Editing a nanobody against a cupin domain protein

The target is a cupin domain-containing protein from Caulobacteraceae, possibly one domain of a longer chain.

Target sequence: MTMIALKAGVAVPELTAWGSPETMGGATLEGDVQISGRTLLGTGRSRQSAGWYAATKGRFRLVYPFQEYATLIEGSLSLTDEATGETVWFEPGDSWIIPKGTPMIWEIHDERAVKHFMVSFDDL

Starting nanobody: QVKLQESGGGLVQPGESLTLSCAVSVRLDDFNFFGWYRQAPGKQREMVASIIGESSTFYLDSVKGRFTVSRDNTKNTVKLQMNSLKPEDTAIYYCNAMRGGDVPFLTYWGQGTQVTVSS

The two are predicted to dock like this:
């Protein structure tokens, strides 16, 4: 394996359909959210993985099954931590860290939101 | 297809114990995550406990020290031991599993088992 550069300003690559919030552990609250992505590091069985993720306009709930570090690449996203009630808006270039077990609401305000992600099922 | 089926729910008094089991129709080795979730009437589903690999576990703060998640590879089951049960633990409990493949993070749910702790 060699370095994989995730550079600012490059076009979003071709993404594979991954399903809906329901097939990926969540629940749709509003809209017809479609999820797509591309794995860059790790496999489906890996305890860690990294790649591209996109979700189309809508709202969904997810209780995070893993730790996540992610950077928003495209779109307008707000994230609500349901344990605290806090909502934060993100613009491209902004990053977040979500601990495993956190009950989150995703709201995608534009046609889609695109992120780079790194997740780990392990405790940090 | 992967099927998850929960069992072991029931009606108990406060302070009593229950063991929930989740039967998995395929080998457990193919999964990177097993979780127990619960949903009380009028509330959102919450993760109660999870196990990753053989022994890496997570617990919701309100159940920590009372609940224990484990896996039995020979019976293809995931278990939740629930001790010192409280009325607040009353909910439908769901088994959840996540595996990879062509679609990563693909998630499977059981149909749930009712746990009722009398008030």
């Amino acid at each position: 394996m060699t370095m994989i550069a995730l550079k600012a300003g490059v076009a979003v690559p071709e993404l594979t359909a991954w399903g809906s919030p329901e097939t990926m552990g969540g629940a749709t609250l509003e809209g017809d959210v479609q999820i797509s992505g591309r794995t860059l590091l790790g496999t489906g069985r890996s305890r860690q993985s990294a790649g591209w993720y996109a979700a189309t306009k809508g709202r969904f709930r997810l209780v995070y099954p893993f730790q996540e570090y992610a950077t928003l690449i495209e779109g307008s996203l707000s994230l609500t931590d349901e344990a605290t009630g806090e909502t934060v808006w993100f613009e491209p270039g902004d990053s977040w860290i979500i601990p495993k077990g956190t009950p989150m609401i995703w709201e995608i305000h534009d046609e889609r939101a695109v992120k780079h992600f790194m997740v780990s099922f392990d405790d940090l | 297809q992967v099927k998850l089926q929960e069992s072991g729910g029931g009606l108990v008094q406060p302070g009593e114990s229950l063991t929930l089991s989740c039967a998995v129709s395929v080998r457990l080795d193919d999964f990177n995550f097993f979780g127990w979730y619960r949903q009380a009437p009028g509330k959102q589903r919450e993760m109660v406990a999870s196990i990753i690999g053989e022994s890496s576990t997570f617990y919701l703060d309100s159940v920590k020290g009372r609940f224990t998640v484990s896996r039995d590879n020979t019976k293809n089951t995931v278990k939740l031991q629930m001790n010192s049960l409280k009325p607040e633990d009353t909910a439908i409990y769901y088994c959840n599993a996540m595996r990879g493949g062509d679609v990563p993070f693909l998630t499977y749910w059981g149909q749930g088992t009712q746990v009722t702790v009398s008030s």

Every structure and binding outcome here is computed, and none is measured. Residues are numbered sequentially along each chain, without an antibody numbering scheme.

The starting nanobody uses all three binding loops. In CDR3, Phe105 sits among the target's Trp18, Met24, Phe66, Phe117, Val119 and Phe121, while Thr107 hydrogen bonds to the backbone of target Thr23 and Gly25. Asn32 and Phe33 of CDR1 and Ile52 of CDR2 also meet target Phe121, and framework residues Tyr37 and Met47 rest on target Val63. Each variant is built from and compared with the baseline, the best design so far, which changes only when a variant scores above it.

Variant 1. What happens with lysine in place of Ser56 in CDR2 and leucine in place of Phe105 in CDR3? Prediction: the variant scores far below the baseline. Ser56 only grazes target Arg47, whereas Phe105 fills a hydrophobic patch. The variant has no reliable modelled pose, so its contacts cannot be read, and neither edit can be blamed alone.

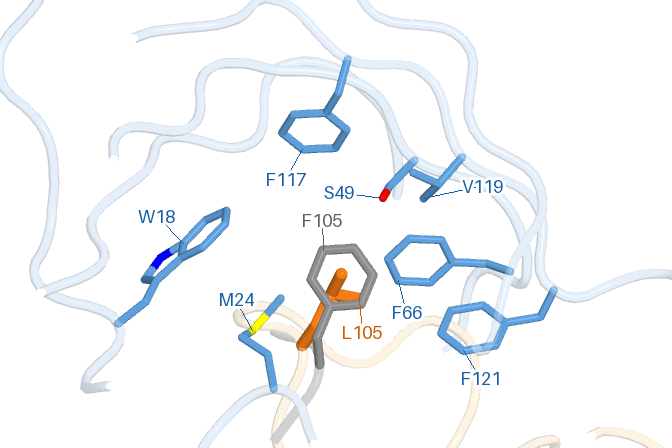
Leucine in place of Phe105 near target Trp18, Met24, Phe66 and Phe121, with the old side chain gray, the new one orange and target residues blue. Here and below, any dashes link polar atoms that lie close in one sampled model; the discussion ignores those that don't recur across predictions.

Variant 2. How does the design fare with arginine in place of Ser56 and leucine in place of Gly100 in CDR3? Prediction: computed binding goes down. Arg56 hydrogen bonds to the backbone of target Lys100 and Gly101. Leu100 gives up glycine's backbone bond with target Gly44 and lies against target Arg47, Gln48, Ser49 and Phe121. The pose shifts, and the binder's Tyr37, Ile52 and Phe58 each lose a contact, which may outweigh the gains.

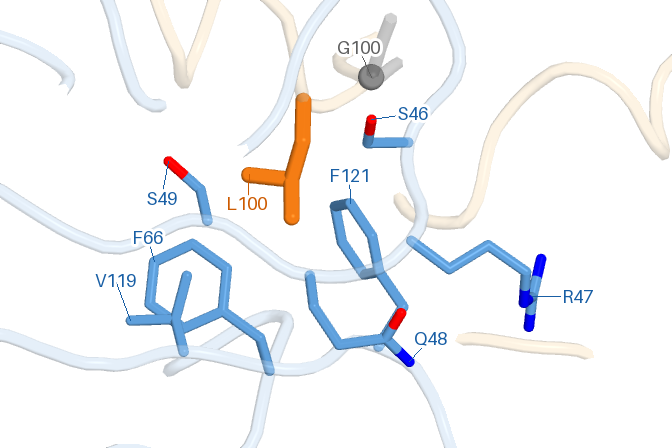
Leucine in place of Gly100 near target Arg47, Gln48, Ser49 and Phe121, with the old binder laid onto the new pose.

Variant 3. What about serine in place of Ile52 in CDR2 and asparagine in place of Gly100? Prediction: affinity is much higher, and both edits enter the baseline. Ile52 lies against target Arg47, Lys100 and Phe121. Serine keeps the Phe121 contact and adds a hydrogen bond to its backbone, while the binder's Ser56 settles against target Asp122. Asn100 rests on target Gly44 without glycine's backbone bond. A small polar residue may suit position 52, though the edits are not separated.

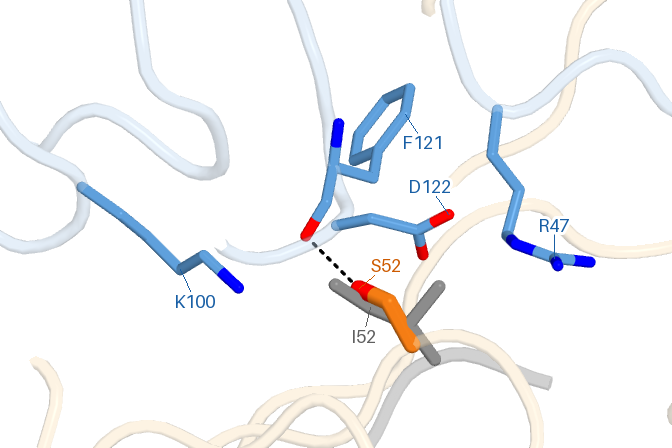
Serine in place of Ile52 near target Arg47, Lys100, Phe121 and Asp122.

Variant 4. What follows from glycine in place of Leu106 in CDR3? Prediction: the edit is very damaging. Both residues hardly reach target Thr23, so direct contacts do not explain it. The neighbouring Phe105 loses target Phe117 and picks up target Ser49, suggesting that leucine supports a loop shape that flexible glycine cannot hold.

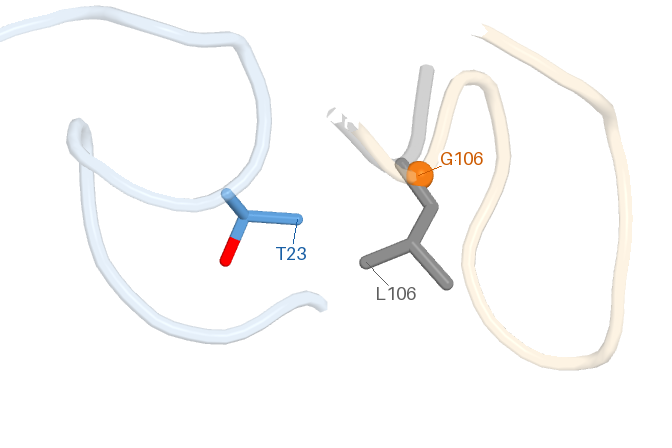
Glycine in place of Leu106 near target Thr23.

Variant 5. What does histidine in place of Phe105 do? Prediction: it impairs binding. Histidine keeps target Phe66 and Phe121 but loses Met24, Phe117 and Val119. Its smaller, more polar ring probably makes a poorer match for this greasy surface.

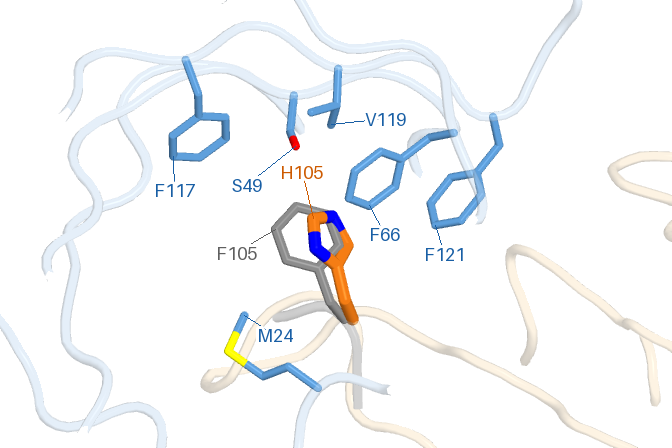
Histidine in place of Phe105 near target Met24, Phe66, Phe117, Val119 and Phe121.

Variant 6. How do lysine in place of Ser56 and alanine in place of Pro104 in CDR3 compare with the baseline? Prediction: computed binding goes down sharply. Lysine loses serine's contact with target Asp122 and finds no stable partner, despite their opposite charges. Ala104 still meets target Trp18, but the binder's Val103 trades its packing there for a backbone hydrogen bond. Either the long lysine or the loss of proline's rigidity could be responsible.

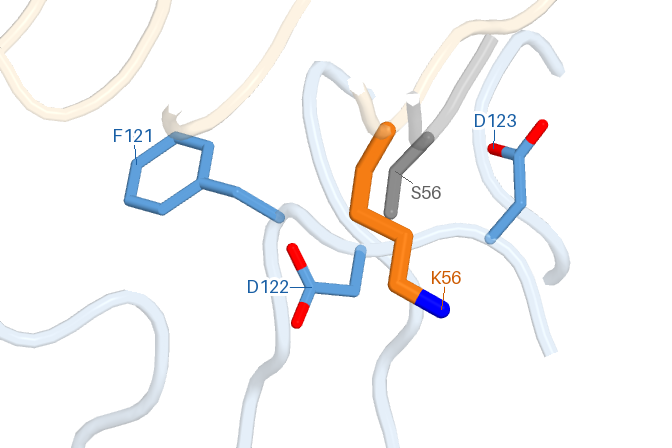
Lysine in place of Ser56 near target Phe121, Asp122 and Asp123.

Variant 7. What comes of glutamate in place of Gly53 in CDR2 and isoleucine in place of Thr107 in CDR3? Prediction: affinity is far lower. In the baseline, Gly53 just brushes target Arg47, and Thr107 lies along target Thr23 to Gly25 with two hydrogen bonds. The variant yields no trustworthy pose, so contacts cannot show which edit matters.

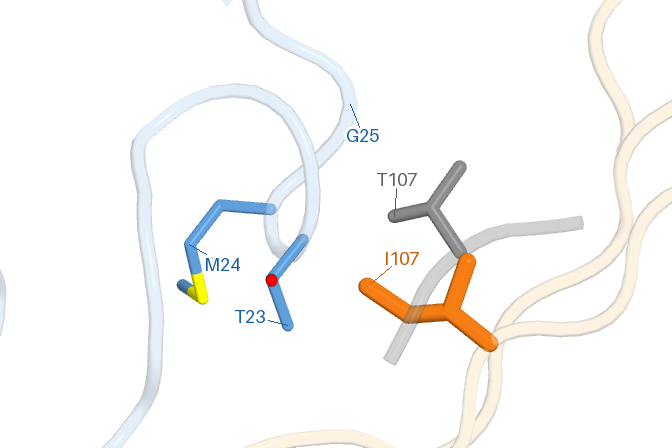
Isoleucine in place of Thr107 near target Thr23, Met24 and Gly25.

Variant 8. What is the effect of isoleucine in place of Met98 and alanine in place of Thr107, both in CDR3? Prediction: the pair improves binding and is carried forward. Ile98 covers target Pro65 and Phe121 as methionine does. Ala107 keeps the backbone bond with target Thr23 and the contact with Met24, but releases Gly25, which the binder's Trp109 now touches. Phe105 also reaches target Trp18. A closer fit is plausible, but the credit belongs to the pair.

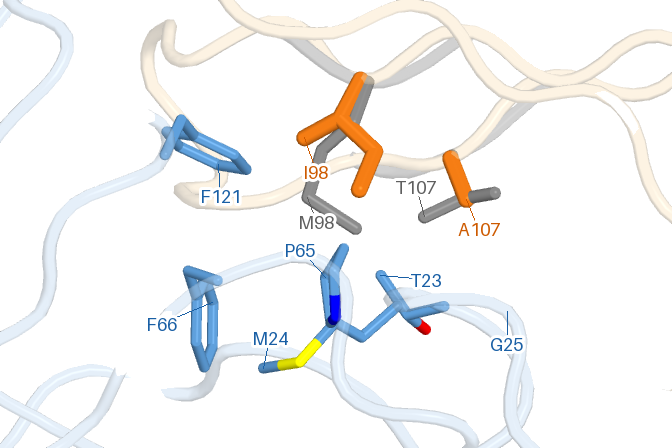
Alanine in place of Thr107 and isoleucine in place of Met98, with target Thr23, Met24, Gly25, Pro65 and Phe121.

Variant 9. How does leucine in place of Asn32 in CDR1 perform? Prediction: it is advantageous and joins the baseline. Asparagine touches target Phe121 and hydrogen bonds to the backbone of target Gly44 and Ser46. Leucine instead nestles against target Arg45, Arg47 and Phe121, while the binder's Asn100 takes up a bond to Gly44. Arginine has a nonpolar stem below its charged tip, which may explain why leucine suits this spot.

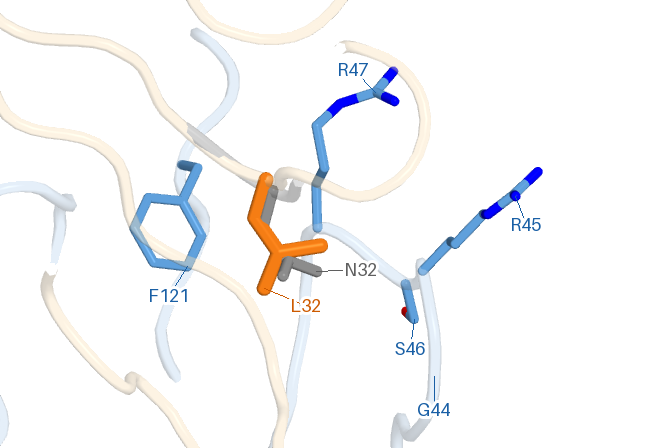
Leucine in place of Asn32 near target Gly44, Arg45, Ser46, Arg47 and Phe121.

Variant 10. What happens with alanine in place of Phe33 in CDR1 and glycine in place of Ser56? Prediction: the variant scores about level with the baseline, which stays. Ala33 keeps target Phe121 but loses Pro65, and Gly56 gives up serine's contacts with target Asp122 and Asp123. The binder's Thr57 gains contacts with target Lys100 and Asp123, perhaps compensating.

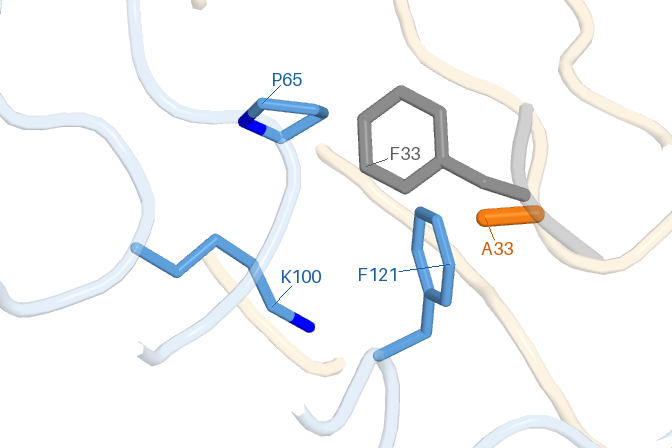
Alanine in place of Phe33 near target Pro65, Lys100 and Phe121.

Variant 11. What about aspartate in place of Asn100? Prediction: the edit is tolerated, without a gain. Aspartate keeps the hydrogen bond to the backbone of target Gly44 and also rests against that residue. The two side chains have similar shapes, and the added charge seems to matter little.

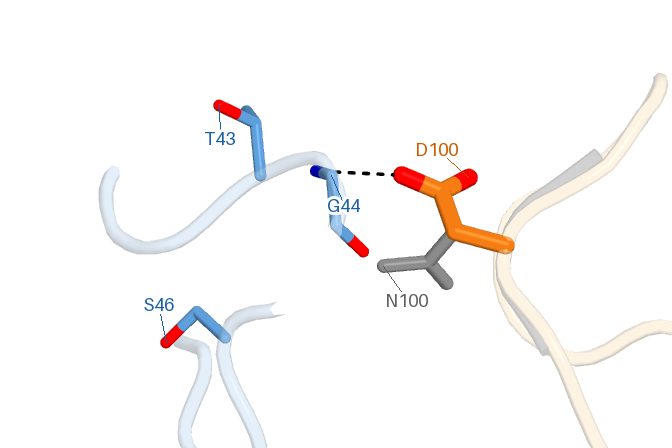
Aspartate in place of Asn100 near target Thr43, Gly44 and Ser46.

Variant 12. What does alanine in place of Asp29 in CDR1 change? Prediction: affinity is about the same. The backbone of Asp29 hydrogen bonds to target Arg45, which alanine only skims. That bond appears to contribute little.

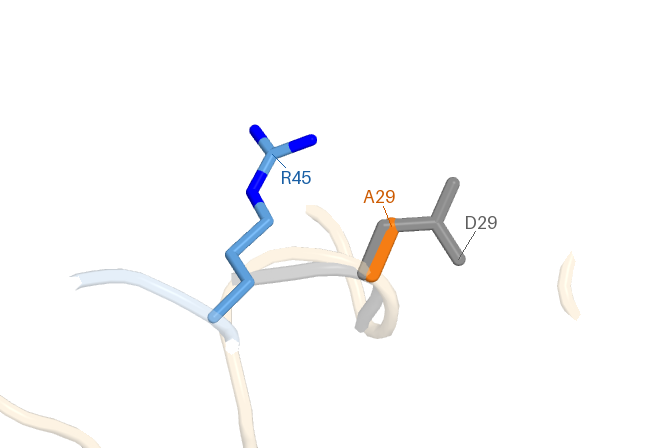
Alanine in place of Asp29 near target Arg45.

Variant 13. How does aspartate in place of Ser50 in CDR2 fare? Prediction: computed binding holds steady. Serine scarcely reaches target Lys100, whereas aspartate forms a salt bridge with it, and the binder's Met47, Ser52 and Thr57 engage that lysine too. However, Ser52 and Ser56 let go of target Asp122, and Met47 loses target Pro65. The gains and losses may cancel.

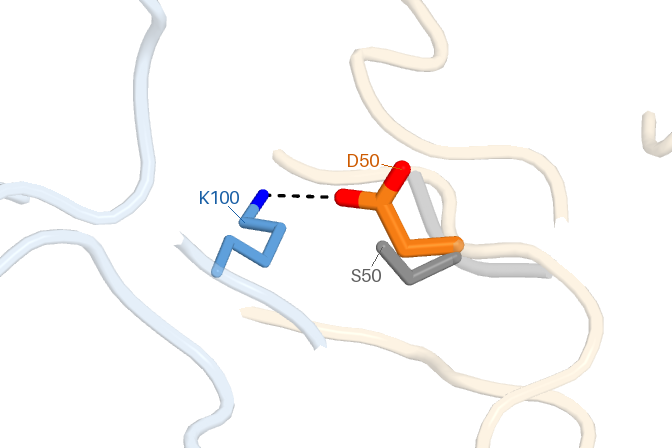
Aspartate in place of Ser50 near target Lys100.

Variant 14. What follows from isoleucine in place of Ala107? Prediction: it scores below the baseline. Isoleucine touches target Met24 and Gly25 but loses the backbone bond with Thr23, and the binder's Phe105 loses target Met24, Phe117 and Val119. Extra bulk probably pushes the loop out of position. The same edit may have contributed in variant 7.

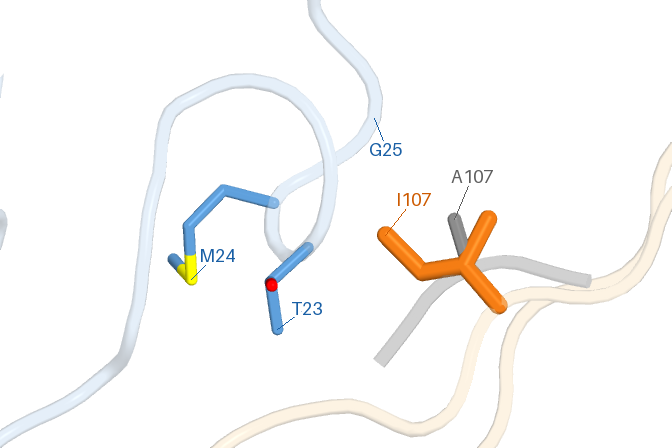
Isoleucine in place of Ala107 near target Thr23, Met24 and Gly25.

Variant 15. What comes of asparagine in place of Thr57 in CDR2? Prediction: affinity is essentially unchanged. Both polar residues sit at the fringe of the interface, hardly meeting target Asp123. The binder's Ser56 loses its bond to Asp123 and Met47 loses target Pro65, at no evident cost.

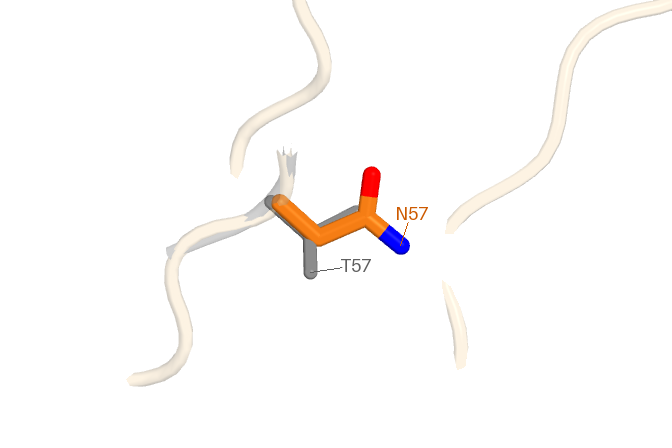
Asparagine in place of Thr57, with no target residue close enough to be drawn.

Variant 16. What is the effect of serine in place of Asn100 and methionine in place of Phe105? Prediction: the pair is roughly neutral for binding. Ser100 touches target Gly44 without asparagine's hydrogen bond. Met105 loses target Phe117 and Val119 but keeps Phe66, Phe121 and, unlike histidine, Met24. A long, flexible, nonpolar side chain may stand in for the ring, at least alongside Ser100.

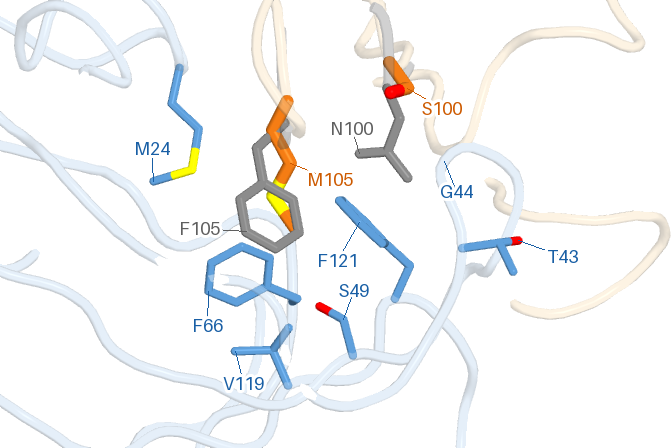
Methionine in place of Phe105 and serine in place of Asn100, with target Met24, Gly44, Phe66, Val119 and Phe121.

Variant 17. How do histidine in place of Phe33 and asparagine in place of Ser50 perform? Prediction: computed binding stays about where it is. His33 preserves the contacts with target Pro65 and Phe121, and Asn50 adds a hydrogen bond to target Lys100. As in variant 13, the binder's Met47 gains that lysine and loses target Pro65, here also losing Val63, so this again looks like an even trade.

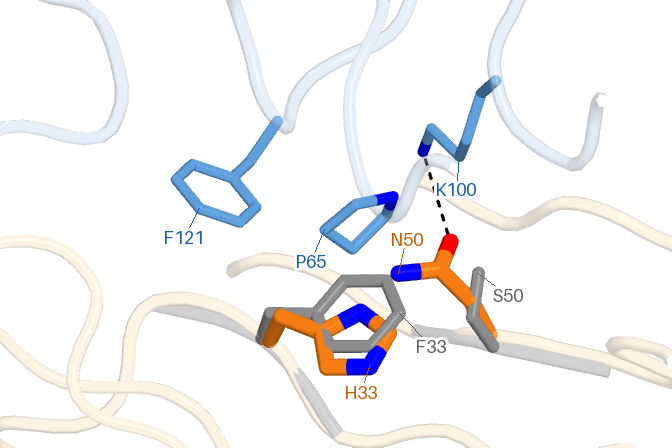
Histidine in place of Phe33 and asparagine in place of Ser50 near target Pro65, Lys100 and Phe121.

Variant 18. What happens with valine in place of Phe33? Prediction: the variant scores about the same, and the baseline stays. Valine keeps target Phe121 and loses Pro65, while the binder's Met47 exchanges target Val63 and Pro65 for Lys100. With the alanine and histidine variants, this suggests that position 33 does not need a large ring.

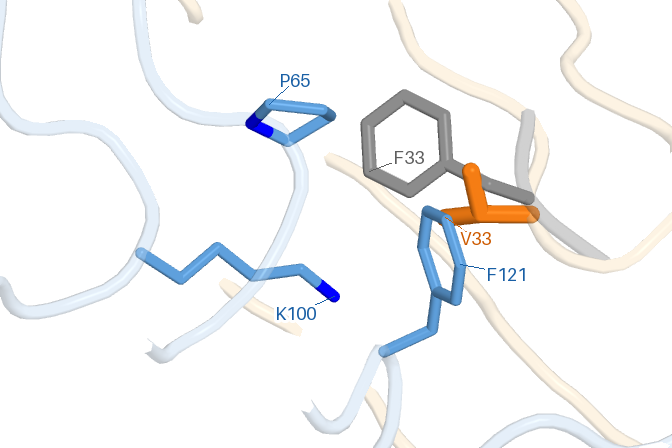
Valine in place of Phe33 near target Pro65, Lys100 and Phe121.

The best design overall is variant 9, which carries Leu32, Ser52, Ile98, Asn100 and Ala107. Its predicted affinity is far higher than that of the starting nanobody, and its interface is modelled with confidence.

Final sequence: QVKLQESGGGLVQPGESLTLSCAVSVRLDDFLFFGWYRQAPGKQREMVASISGESSTFYLDSVKGRFTVSRDNTKNTVKLQMNSLKPEDTAIYYCNAIRNGDVPFLAYWGQGTQVTVSS

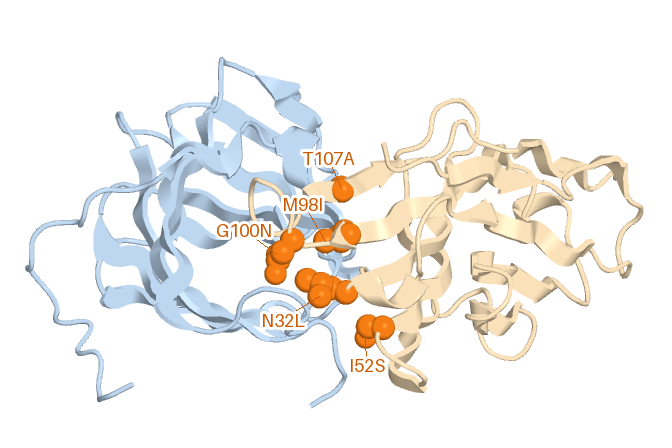
The whole final complex, with the target pale blue, the binder pale orange and side chains that differ from the start as orange spheres.

What does this target want from a binder? The predictions favor nonpolar cover around target Phe121, which binder positions 32, 33, 52, 98 and 105 all touch. Position 105 does well with phenylalanine, or methionine alongside Ser100, reaching target Met24 and Phe66. Leucine is favored over asparagine at 32, against target Arg45 and Arg47. The favored design also has a small hydrogen-bonding residue at 52, isoleucine at 98, a short polar residue at 100 and alanine at 107, whose backbone pairs with target Thr23. These four arrive in pairs, so their separate contributions are uncertain.

The predictions weigh against histidine at 105, isoleucine at 107 and glycine at 106, the last showing that a residue can matter while hardly touching the target. Lysine or arginine at 56, glutamate at 53, leucine at 100 or 105 and alanine at 104 appear only in lower-scoring pairs, so they are suspect but not individually shown to harm. Positions 29, 33, 50 and 57 tolerate the edits tried, and extra polar contacts with target Lys100 bring no predicted gain.